# Mutating an antibody Fv against a SET domain-containing protein

The target is a SET domain-containing protein from Spongiibacteraceae.

Target sequence, possibly a single domain: MAKCYQVGKSEIHGKGLFARQDIAQGALLGICATRAVNEAGLHTLTMSDGSLVDVTCSLKYINHHKSLNVIYYDDFSVVALRNISAGEELLHDYGDEWP

Starting Fv, numbered sequentially along each chain: VH: EVQLQQSGPELVKPGASVKMSCKASGYIFLLYDMHWVKQKPGQGLEWIGFIRTVIGVTKYNEKFKGKATLTSDKSSSTAYMELSSLTSKDSAVYYCARASRKSKALPYWGQGTTLTVSS VL: DVLMTQTPLSLPVSLGDQASISCRSSQSLLGSGGNYGLEWYLQKPGQSPKLLIYKASNRASGVPDRFSGSGSGTDFTLKISRVEAEDLGVYYCFQSFQEPYTFGGGTKLEIK

Modelled complex:
Amino acid sequence: MAKCYQVGKSEIHGKGLFARQDIAQGALLGICATRAVNEAGLHTLTMSDGSLVDVTCSLKYINHHKSLNVIYYDDFSVVALRNISAGEELLHDYGDEWP
Amino acid sequence: EVQLQQSGPELVKPGASVKMSCKASGYIFLLYDMHWVKQKPGQGLEWIGFIRTVIGVTKYNEKFKGKATLTSDKSSSTAYMELSSLTSKDSAVYYCARASRKSKALPYWGQGTTLTVSS
Amino acid sequence: DVLMTQTPLSLPVSLGDQASISCRSSQSLLGSGGNYGLEWYLQKPGQSPKLLIYKASNRASGVPDRFSGSGSGTDFTLKISRVEAEDLGVYYCFQSFQEPYTFGGGTKLEIK
Repeated sequence: MAKCYQVGKSEIHGKGLFARQDIAQGALLGICATRAVNEAGLHTLTMSDGSLVDVTCSLKYINHHKSLNVIYYDDFSVVALRNISAGEELLHDYGDEWP
Repeated sequence: EVQLQQSGPELVKPGASVKMSCKASGYIFLLYDMHWVKQKPGQGLEWIGFIRTVIGVTKYNEKFKGKATLTSDKSSSTAYMELSSLTSKDSAVYYCARASRKSKALPYWGQGTTLTVSS
Repeated sequence: DVLMTQTPLSLPVSLGDQASISCRSSQSLLGSGGNYGLEWYLQKPGQSPKLLIYKASNRASGVPDRFSGSGSGTDFTLKISRVEAEDLGVYYCFQSFQEPYTFGGGTKLEIK
């Protein structure tokens, strides 16, 4: 299945991930390929129980930004927060996760 | 400021259904799951379930499957719970509570909706 | 289902006393990443529950430092170093580790 995103040069940080086509709010962009790790690194997600996984597929290139448009979930799915136009950079933010 | 404003008290007859609301403000509604909790007088708190507002997927405590139905409306930033086939055992205060993004800790609660089921 | 057992059911105190509330789970609440899925809430009379402690030992924003949480595995404690009038109410532990999420039965902190 053709992916709705592609790697490109980011104005934010090095490489980024960009929409290849319009993406509807709520759409599943993909499921991350992951590997359990013991230490946080560049592409590491922190799960709700505190466990760490590295994203090993191209979804690792989603850059952090407060103007986020995608969400990672504990099942490693990546979901569109809002409608995303072709050419937009995909961005995520953990926010203030802890009270 | 995060606020969850719940609908007003309900007095209903057995066998009816009721749909209560939880209006969210002060944050991006679709970023957070919304949980629901039951509190019967003198019986503490029971977790009902949650809705993942971004996609509308729900998870229920098995005890409440068939009793509670969770929905949300993204355009109004409002979560809903419908309770069906009401009996006196459903009389309680019902809370909505917003989870944090990475855990199921519930830092923000609505004020509660009191449901009284009376013959 | 994870059973959460709180003791005591009622805890009468004088203002200024130390208070200690126990919560025991029927299975470990330790995640593989080292975090506990355990929270403490206070419900004051006529109010909604308020988050006090998350991940067993971390105070939520705005919670005074007289509240502390501790414990590991299946055995957890909430301590209040000097009880004030605003601390009175019902305390609940909550496991957020495994669905269905479950509350303890509550501990009422009240004046002697």

All structures and binding outcomes here are computed predictions, with no affinity measurements behind them.

## Heavy-chain CDR-H3 and CDR-H2, with light-chain CDR-L1

Heavy-chain S100G, in CDR-H3, is predicted to destabilize the complex relative to the starting design. The serine hydroxyl hydrogen-bonds to the backbone of target Glu97, in the C-terminal loop, whereas glycine only grazes target Glu97 and Trp98. Other contacts go too, including a hydrogen bond from heavy-chain Lys74 to target Gln25. Losing the hydroxyl while making the loop more flexible is a plausible cause, and serine stays.

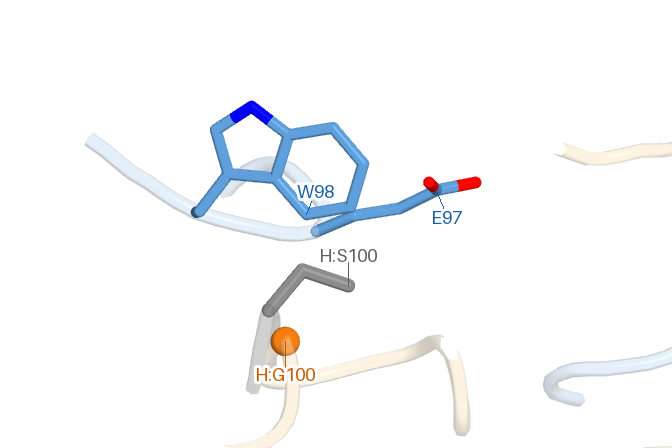
Heavy-chain S100G beside target Glu97 and Trp98, with the old side chain in gray, the new one in orange and target residues in blue. Here and below, any dashes link polar atoms that lie close in one sampled model; the discussion ignores those that don't recur across predictions.

Heavy-chain V54I + light-chain N35Y gives a predicted loss. In CDR-H2, heavy-chain Val54 rests on the target strand residues Ile71, Tyr73 and Val79, and its backbone hydrogen-bonds to target Gln25. Isoleucine trades Ile71 for target Gly26 and Leu81 and loses that bond, as though the extra methylene shifts the loop. In CDR-L1, the tyrosine keeps the asparagine's backbone bond with target Asp49 and also reaches Gly50. Neither mutation is tested alone, so the cost cannot be assigned, and both are dropped.

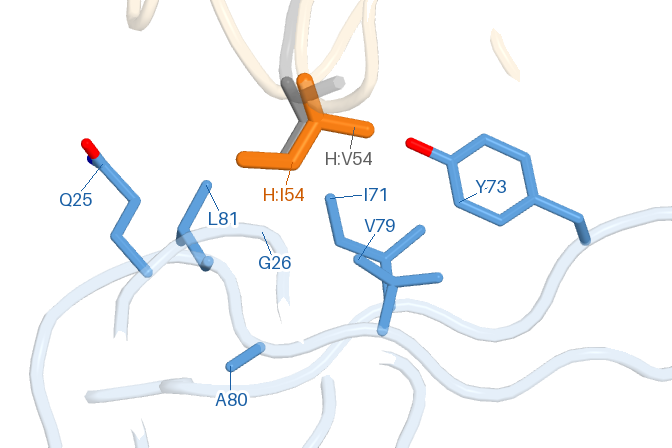
Heavy-chain V54I with target Gln25, Gly26, Ile71, Tyr73, Val79 and Leu81.

Heavy-chain I55D is predicted to stabilize the complex greatly and becomes the running best. The isoleucine lay against target Gly26, while the aspartate lies against target Val79. The more telling change is nearby in CDR-H2, where heavy-chain Arg52 gains a salt bridge with target Asp75 and a hydrogen bond to Ser77. The new carboxylate may help orient that arginine or reseat the loop. This apparently outweighs what is lost, including the contacts of heavy-chain Ile28 with target Leu81 and heavy-chain Val54 with target Ile71.

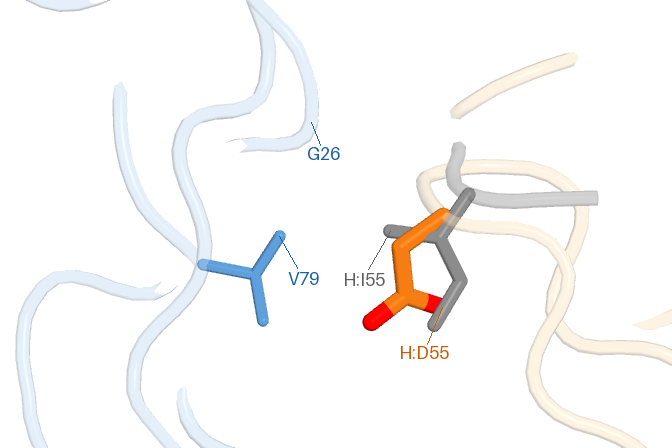
Heavy-chain I55D with target Gly26 and Val79.

## The target's Asp49 loop and C-terminal tail

With Asp55 now in the heavy chain, heavy-chain K102S + light-chain G31Q is predicted to be harmful. In CDR-H3, Lys102 runs along target Tyr94, Gly95 and Asp96 and hydrogen-bonds to the Tyr94 backbone. The short serine makes only glancing contacts. In CDR-L1, the glutamine adds a hydrogen bond to the backbone of target Asp49, but light-chain Phe97 comes away from that same residue. Either mutation could be responsible, and neither is kept.

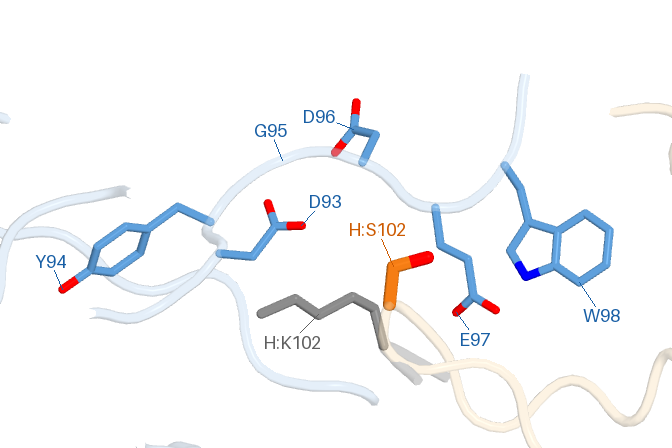
Heavy-chain K102S alongside the target stretch from Asp93 to Trp98.

Light-chain S61V, in CDR-L2, is predicted to be harmless but offers no gain, so it is left behind. The serine touches the target's terminal Pro99, and valine finds no lasting partner. Meanwhile heavy-chain Arg101 settles against target Asp93. The contact at the tip of the tail seems either to be worth little or to be easily made up elsewhere.

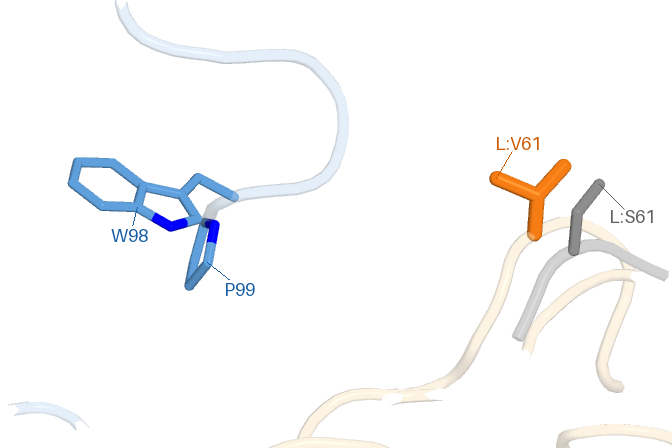
Light-chain S61V near target Trp98 and Pro99.

A predicted loss follows from heavy-chain K102I + light-chain F97L, leaving the running best unchanged. Isoleucine cannot make the lysine's hydrogen bond to target Tyr94 and only skims the surrounding surface. In CDR-L3, the phenylalanine lay against target Asp49, which the smaller leucine hardly reaches. Light-chain Ser32 also switches its hydrogen bond from the backbone of target Leu52 to Ser51. As in the mutant containing K102S, both the tail and the Asp49 loop are disturbed, so the cause remains ambiguous.

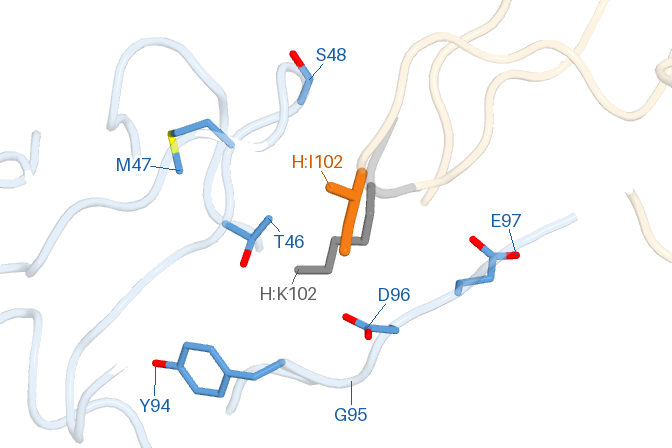
Heavy-chain K102I with target Thr46 to Ser48 and Tyr94 to Glu97.

On its own, light-chain G31D is predicted to destabilize the complex. The glycine sits just at the edge of target Asp49, Gly50 and Ser51. Aspartate presses against Asp49, bringing like charges together, and light-chain Phe97 again loses its contact there. Repulsion may contribute, but the mutant with neutral glutamine lost the same contact, which suggests that there is little room for a side chain at all. Glycine is retained.

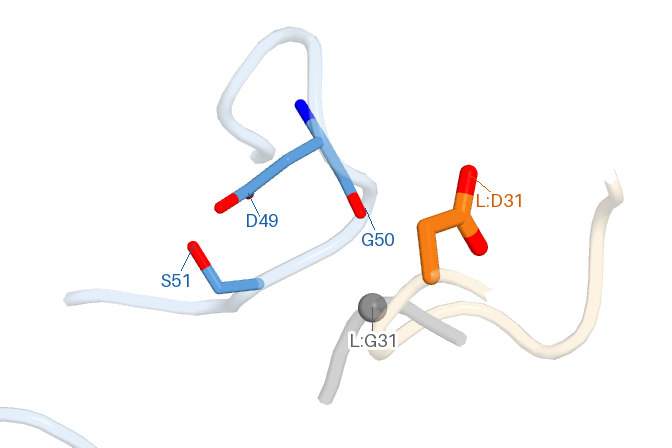
Light-chain G31D with target Asp49, Gly50 and Ser51.

## Heavy-chain CDR-H1, CDR-H2 and the base of CDR-H3

Heavy-chain L30I + R52D produces a large predicted loss and is discarded. In the running best, heavy-chain Leu30 touches target Gln25, while Arg52 lies on target Tyr73 and bonds with Asp75 and Ser77. The mutant cannot be placed reliably on the target, so its contacts are unknown. The charge reversal is the natural suspect, since it would remove a salt bridge and put a carboxylate near target Asp75, but its effect is not separated from that of L30I.

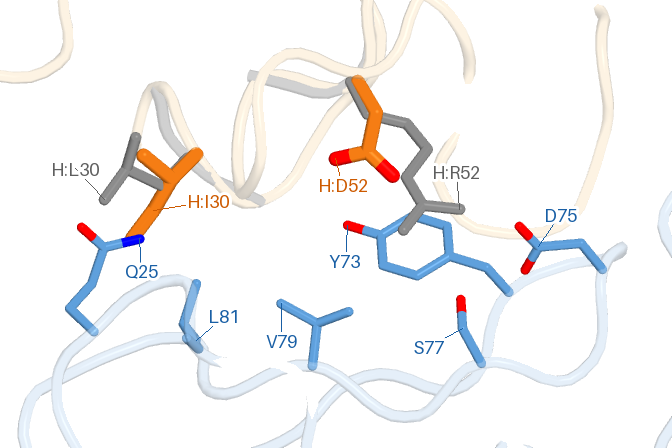
Heavy-chain L30I + R52D overlaid on the earlier design's pose, with target Gln25, Tyr73, Asp75 and Ser77.

Heavy-chain L30I + Y32P is also predicted to be very harmful and is not kept. Again no trustworthy binding geometry emerges. Heavy-chain Tyr32 had rested against target Glu97, and proline would remove that ring while constraining the CDR-H1 backbone. However, this mutant shares L30I with the previous one. Branching closer to the backbone at position 30 could itself upset the loop, so the proline cannot simply be blamed.

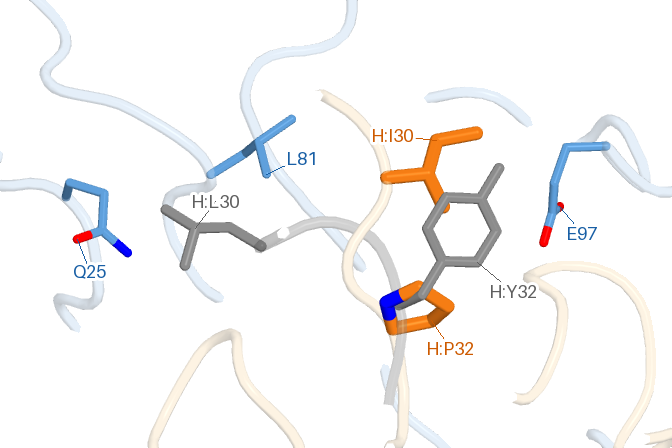
Heavy-chain L30I + Y32P overlaid on the earlier design's pose, with target Gln25, Leu81 and Glu97.

Heavy-chain P107Q, near the base of CDR-H3, is predicted to be neutral, and proline stays. Neither the running best's proline nor the glutamine holds a persistent contact with the target. Elsewhere, target Glu97 gains a contact with heavy-chain Lys102 and a salt bridge with light-chain Lys55, without any evident net benefit.

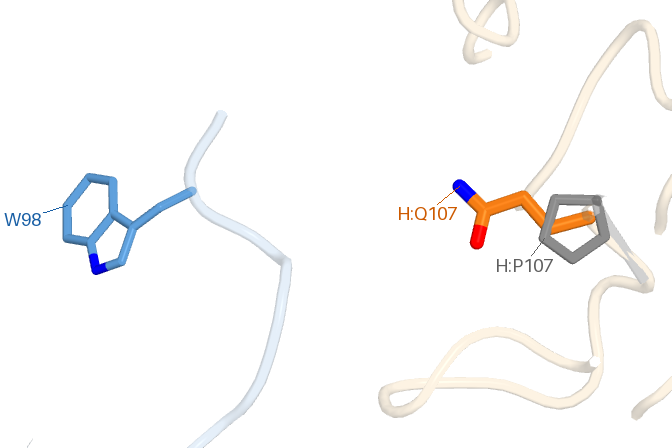
Heavy-chain P107Q with target Trp98.

Heavy-chain I28D, in CDR-H1, brings a predicted gain and joins I55D in the running best. The isoleucine had already lost its hold on target Leu81, and the aspartate only brushes that residue. Target Glu97 picks up the same contacts as in the neutral P107Q mutant, so these hardly explain the result. A reasonable inference is that an idle hydrophobic side chain has given way to one better suited to solvent and to the positive charge of nearby target Arg82.

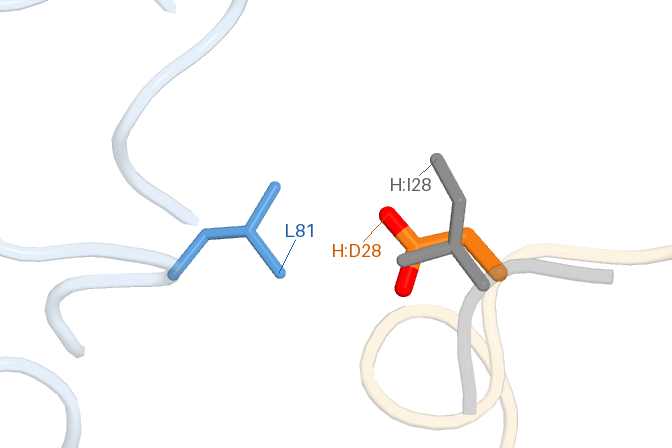
Heavy-chain I28D with target Leu81.

## Around target Ser48, Tyr73 and the tail

Against this new running best, heavy-chain K102I + K104P is predicted to be harmless, though it is not adopted. Isoleucine gives up the hydrogen bond to the target Tyr94 backbone. Proline preserves the contact that Lys104 made with target Ser48 but loses its salt bridge with Asp74. Both CDR-H3 lysines can therefore be replaced together at little modelled cost. That points toward light-chain F97L as the trouble in the earlier pairing with K102I, unless the proline is compensating here.

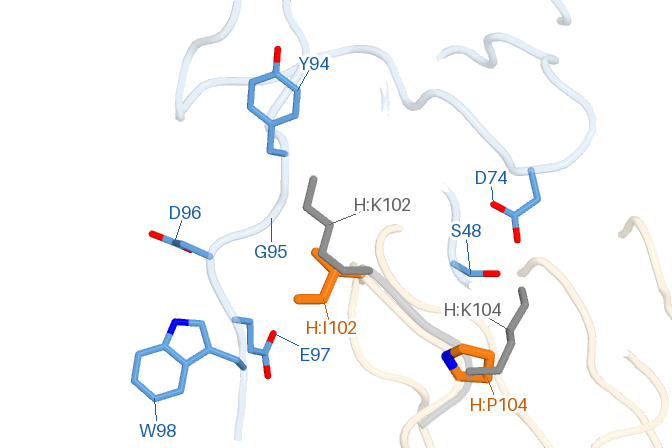
Heavy-chain K102I + K104P with target Ser48, Asp74 and Tyr94 to Trp98.

Light-chain K55M, in CDR-L2, leaves predicted stability about where it was, so lysine remains. Its salt bridge with target Glu97 is exchanged for methionine lying against Trp98, a suitable partner for a flexible nonpolar side chain. Light-chain Leu51 and Ser61 engage target Pro99, and heavy-chain Lys102 leaves target Glu97 and bonds to the Gly95 backbone. The tail appears to have several arrangements of similar worth.

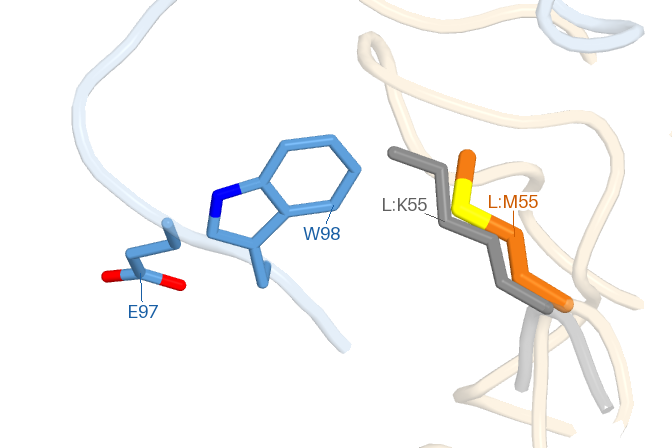
Light-chain K55M with target Glu97 and Trp98.

Heavy-chain D33Y, in CDR-H1, is predicted to destabilize the complex and is dropped. The tyrosine makes fuller contact with target Tyr73 than the aspartate did. However, heavy-chain Val54 loses its backbone hydrogen bond to target Gln25, and heavy-chain Lys102 no longer lies against target Tyr94 and Glu97. The bulky ring may win its local contact by shifting the neighboring loops out of position.

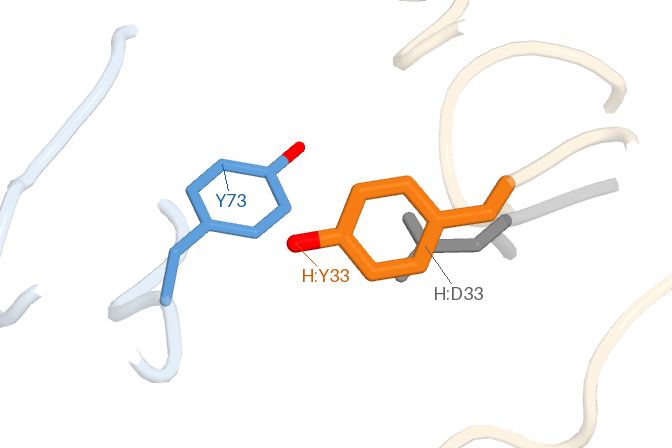
Heavy-chain D33Y with target Tyr73.

For light-chain S96L, in CDR-L3, the prediction is essentially no change. The serine is only marginally in contact with target Ser48 and Asp49, and leucine makes no consistent contact at all. The added hydrophobic surface seems to have nothing on the target to cover, and the mutation is not carried forward.

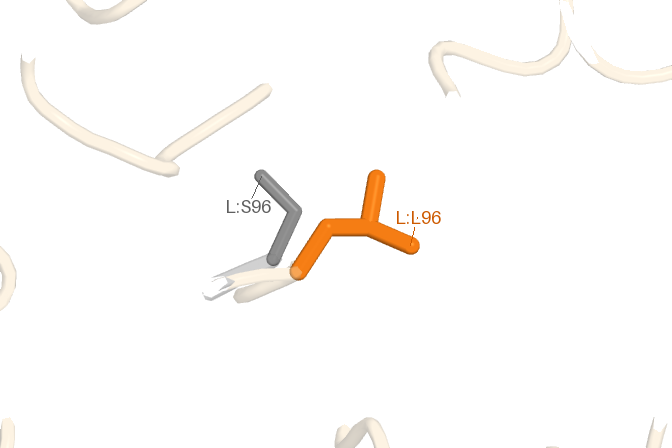
Light-chain S96L, with no target residue close enough to be drawn.

Heavy-chain K102P + light-chain N35T is predicted to be helpful and becomes the running best. Neither new side chain does much directly. Proline gives up the lysine's bond to target Tyr94 and sits lightly between the tail and target Thr46 to Ser48. Threonine grazes target Gly50, much as the asparagine had come to graze Asp49 and Gly50.

The gains are among other residues. Heavy-chain Arg98 and Arg101 form salt bridges with target Asp96 and Asp93, respectively, and heavy-chain Tyr32 closes onto Asp96. In exchange, the bridges from heavy-chain Lys104 to target Asp74 and from light-chain Lys55 to target Glu97 disappear. Proline may stiffen CDR-H3 in a shape that presents its arginines, something serine and isoleucine would not do, but a contribution from N35T cannot be excluded.

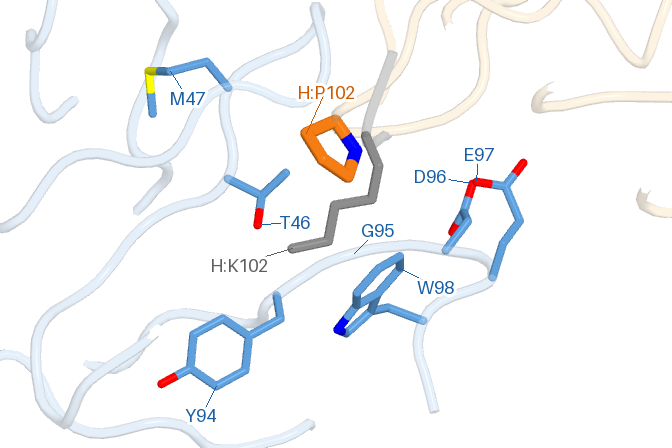
Heavy-chain K102P with target Thr46, Met47 and Tyr94 to Trp98.

## The interface as a whole

The best design overall carries heavy-chain I28D + I55D + K102P and light-chain N35T, a large predicted gain over the start.

Final Fv: VH: EVQLQQSGPELVKPGASVKMSCKASGYDFLLYDMHWVKQKPGQGLEWIGFIRTVDGVTKYNEKFKGKATLTSDKSSSTAYMELSSLTSKDSAVYYCARASRPSKALPYWGQGTTLTVSS VL: DVLMTQTPLSLPVSLGDQASISCRSSQSLLGSGGTYGLEWYLQKPGQSPKLLIYKASNRASGVPDRFSGSGSGTDFTLKISRVEAEDLGVYYCFQSFQEPYTFGGGTKLEIK

Its interface is modelled with confidence. Here heavy-chain Asp28 forms a salt bridge with target Arg82, which supports the electrostatic reading of I28D.

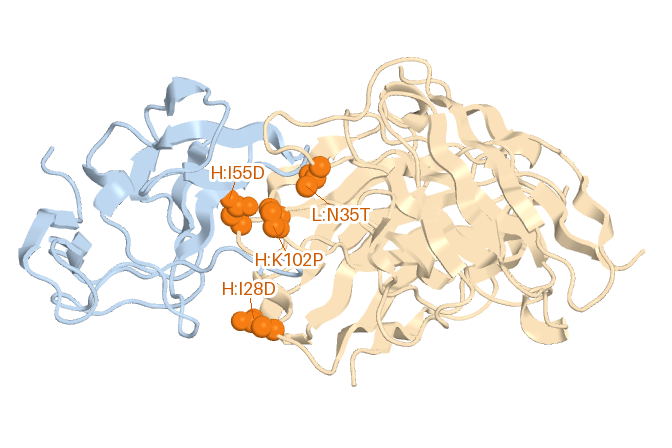
The whole final complex, with the target in pale blue, the binder in pale orange and the side chains that differ from the start as orange spheres.

On the target's strands, the predictions favor moderately sized aliphatic side chains bordered by complementary charges. Heavy-chain Leu31 and Val54 cover target Ile71, Tyr73, Val79 and Leu81, while heavy-chain Leu30, Lys74 and the Val54 backbone hold target Gln25. Around them, heavy-chain Arg52 meets target Asp75 and Ser77, and aspartate is preferred to isoleucine at heavy-chain positions 28 and 55. These aspartates are the only gains isolated by single mutations.

At the acidic tail, the predictions favor heavy-chain Arg98, Arg101 and Tyr32 engaging target Asp93 and Asp96, an arrangement seen with heavy-chain Pro102 and light-chain Thr35 together. Around the target's Asp49 loop, they favor a compact light-chain surface, with glycine at 31, hydrogen bonds from Ser32 and Gly33 to the target backbone, and probably the aromatic ring of Phe97.

The predictions argue against glycine at heavy-chain 100, a bulky ring at heavy-chain 33 and aspartate at light-chain 31. Heavy-chain L30I combined with either R52D or Y32P carries the greatest predicted cost. An added contact is expected to be of little use if making it displaces those already holding target Gln25 or Asp49.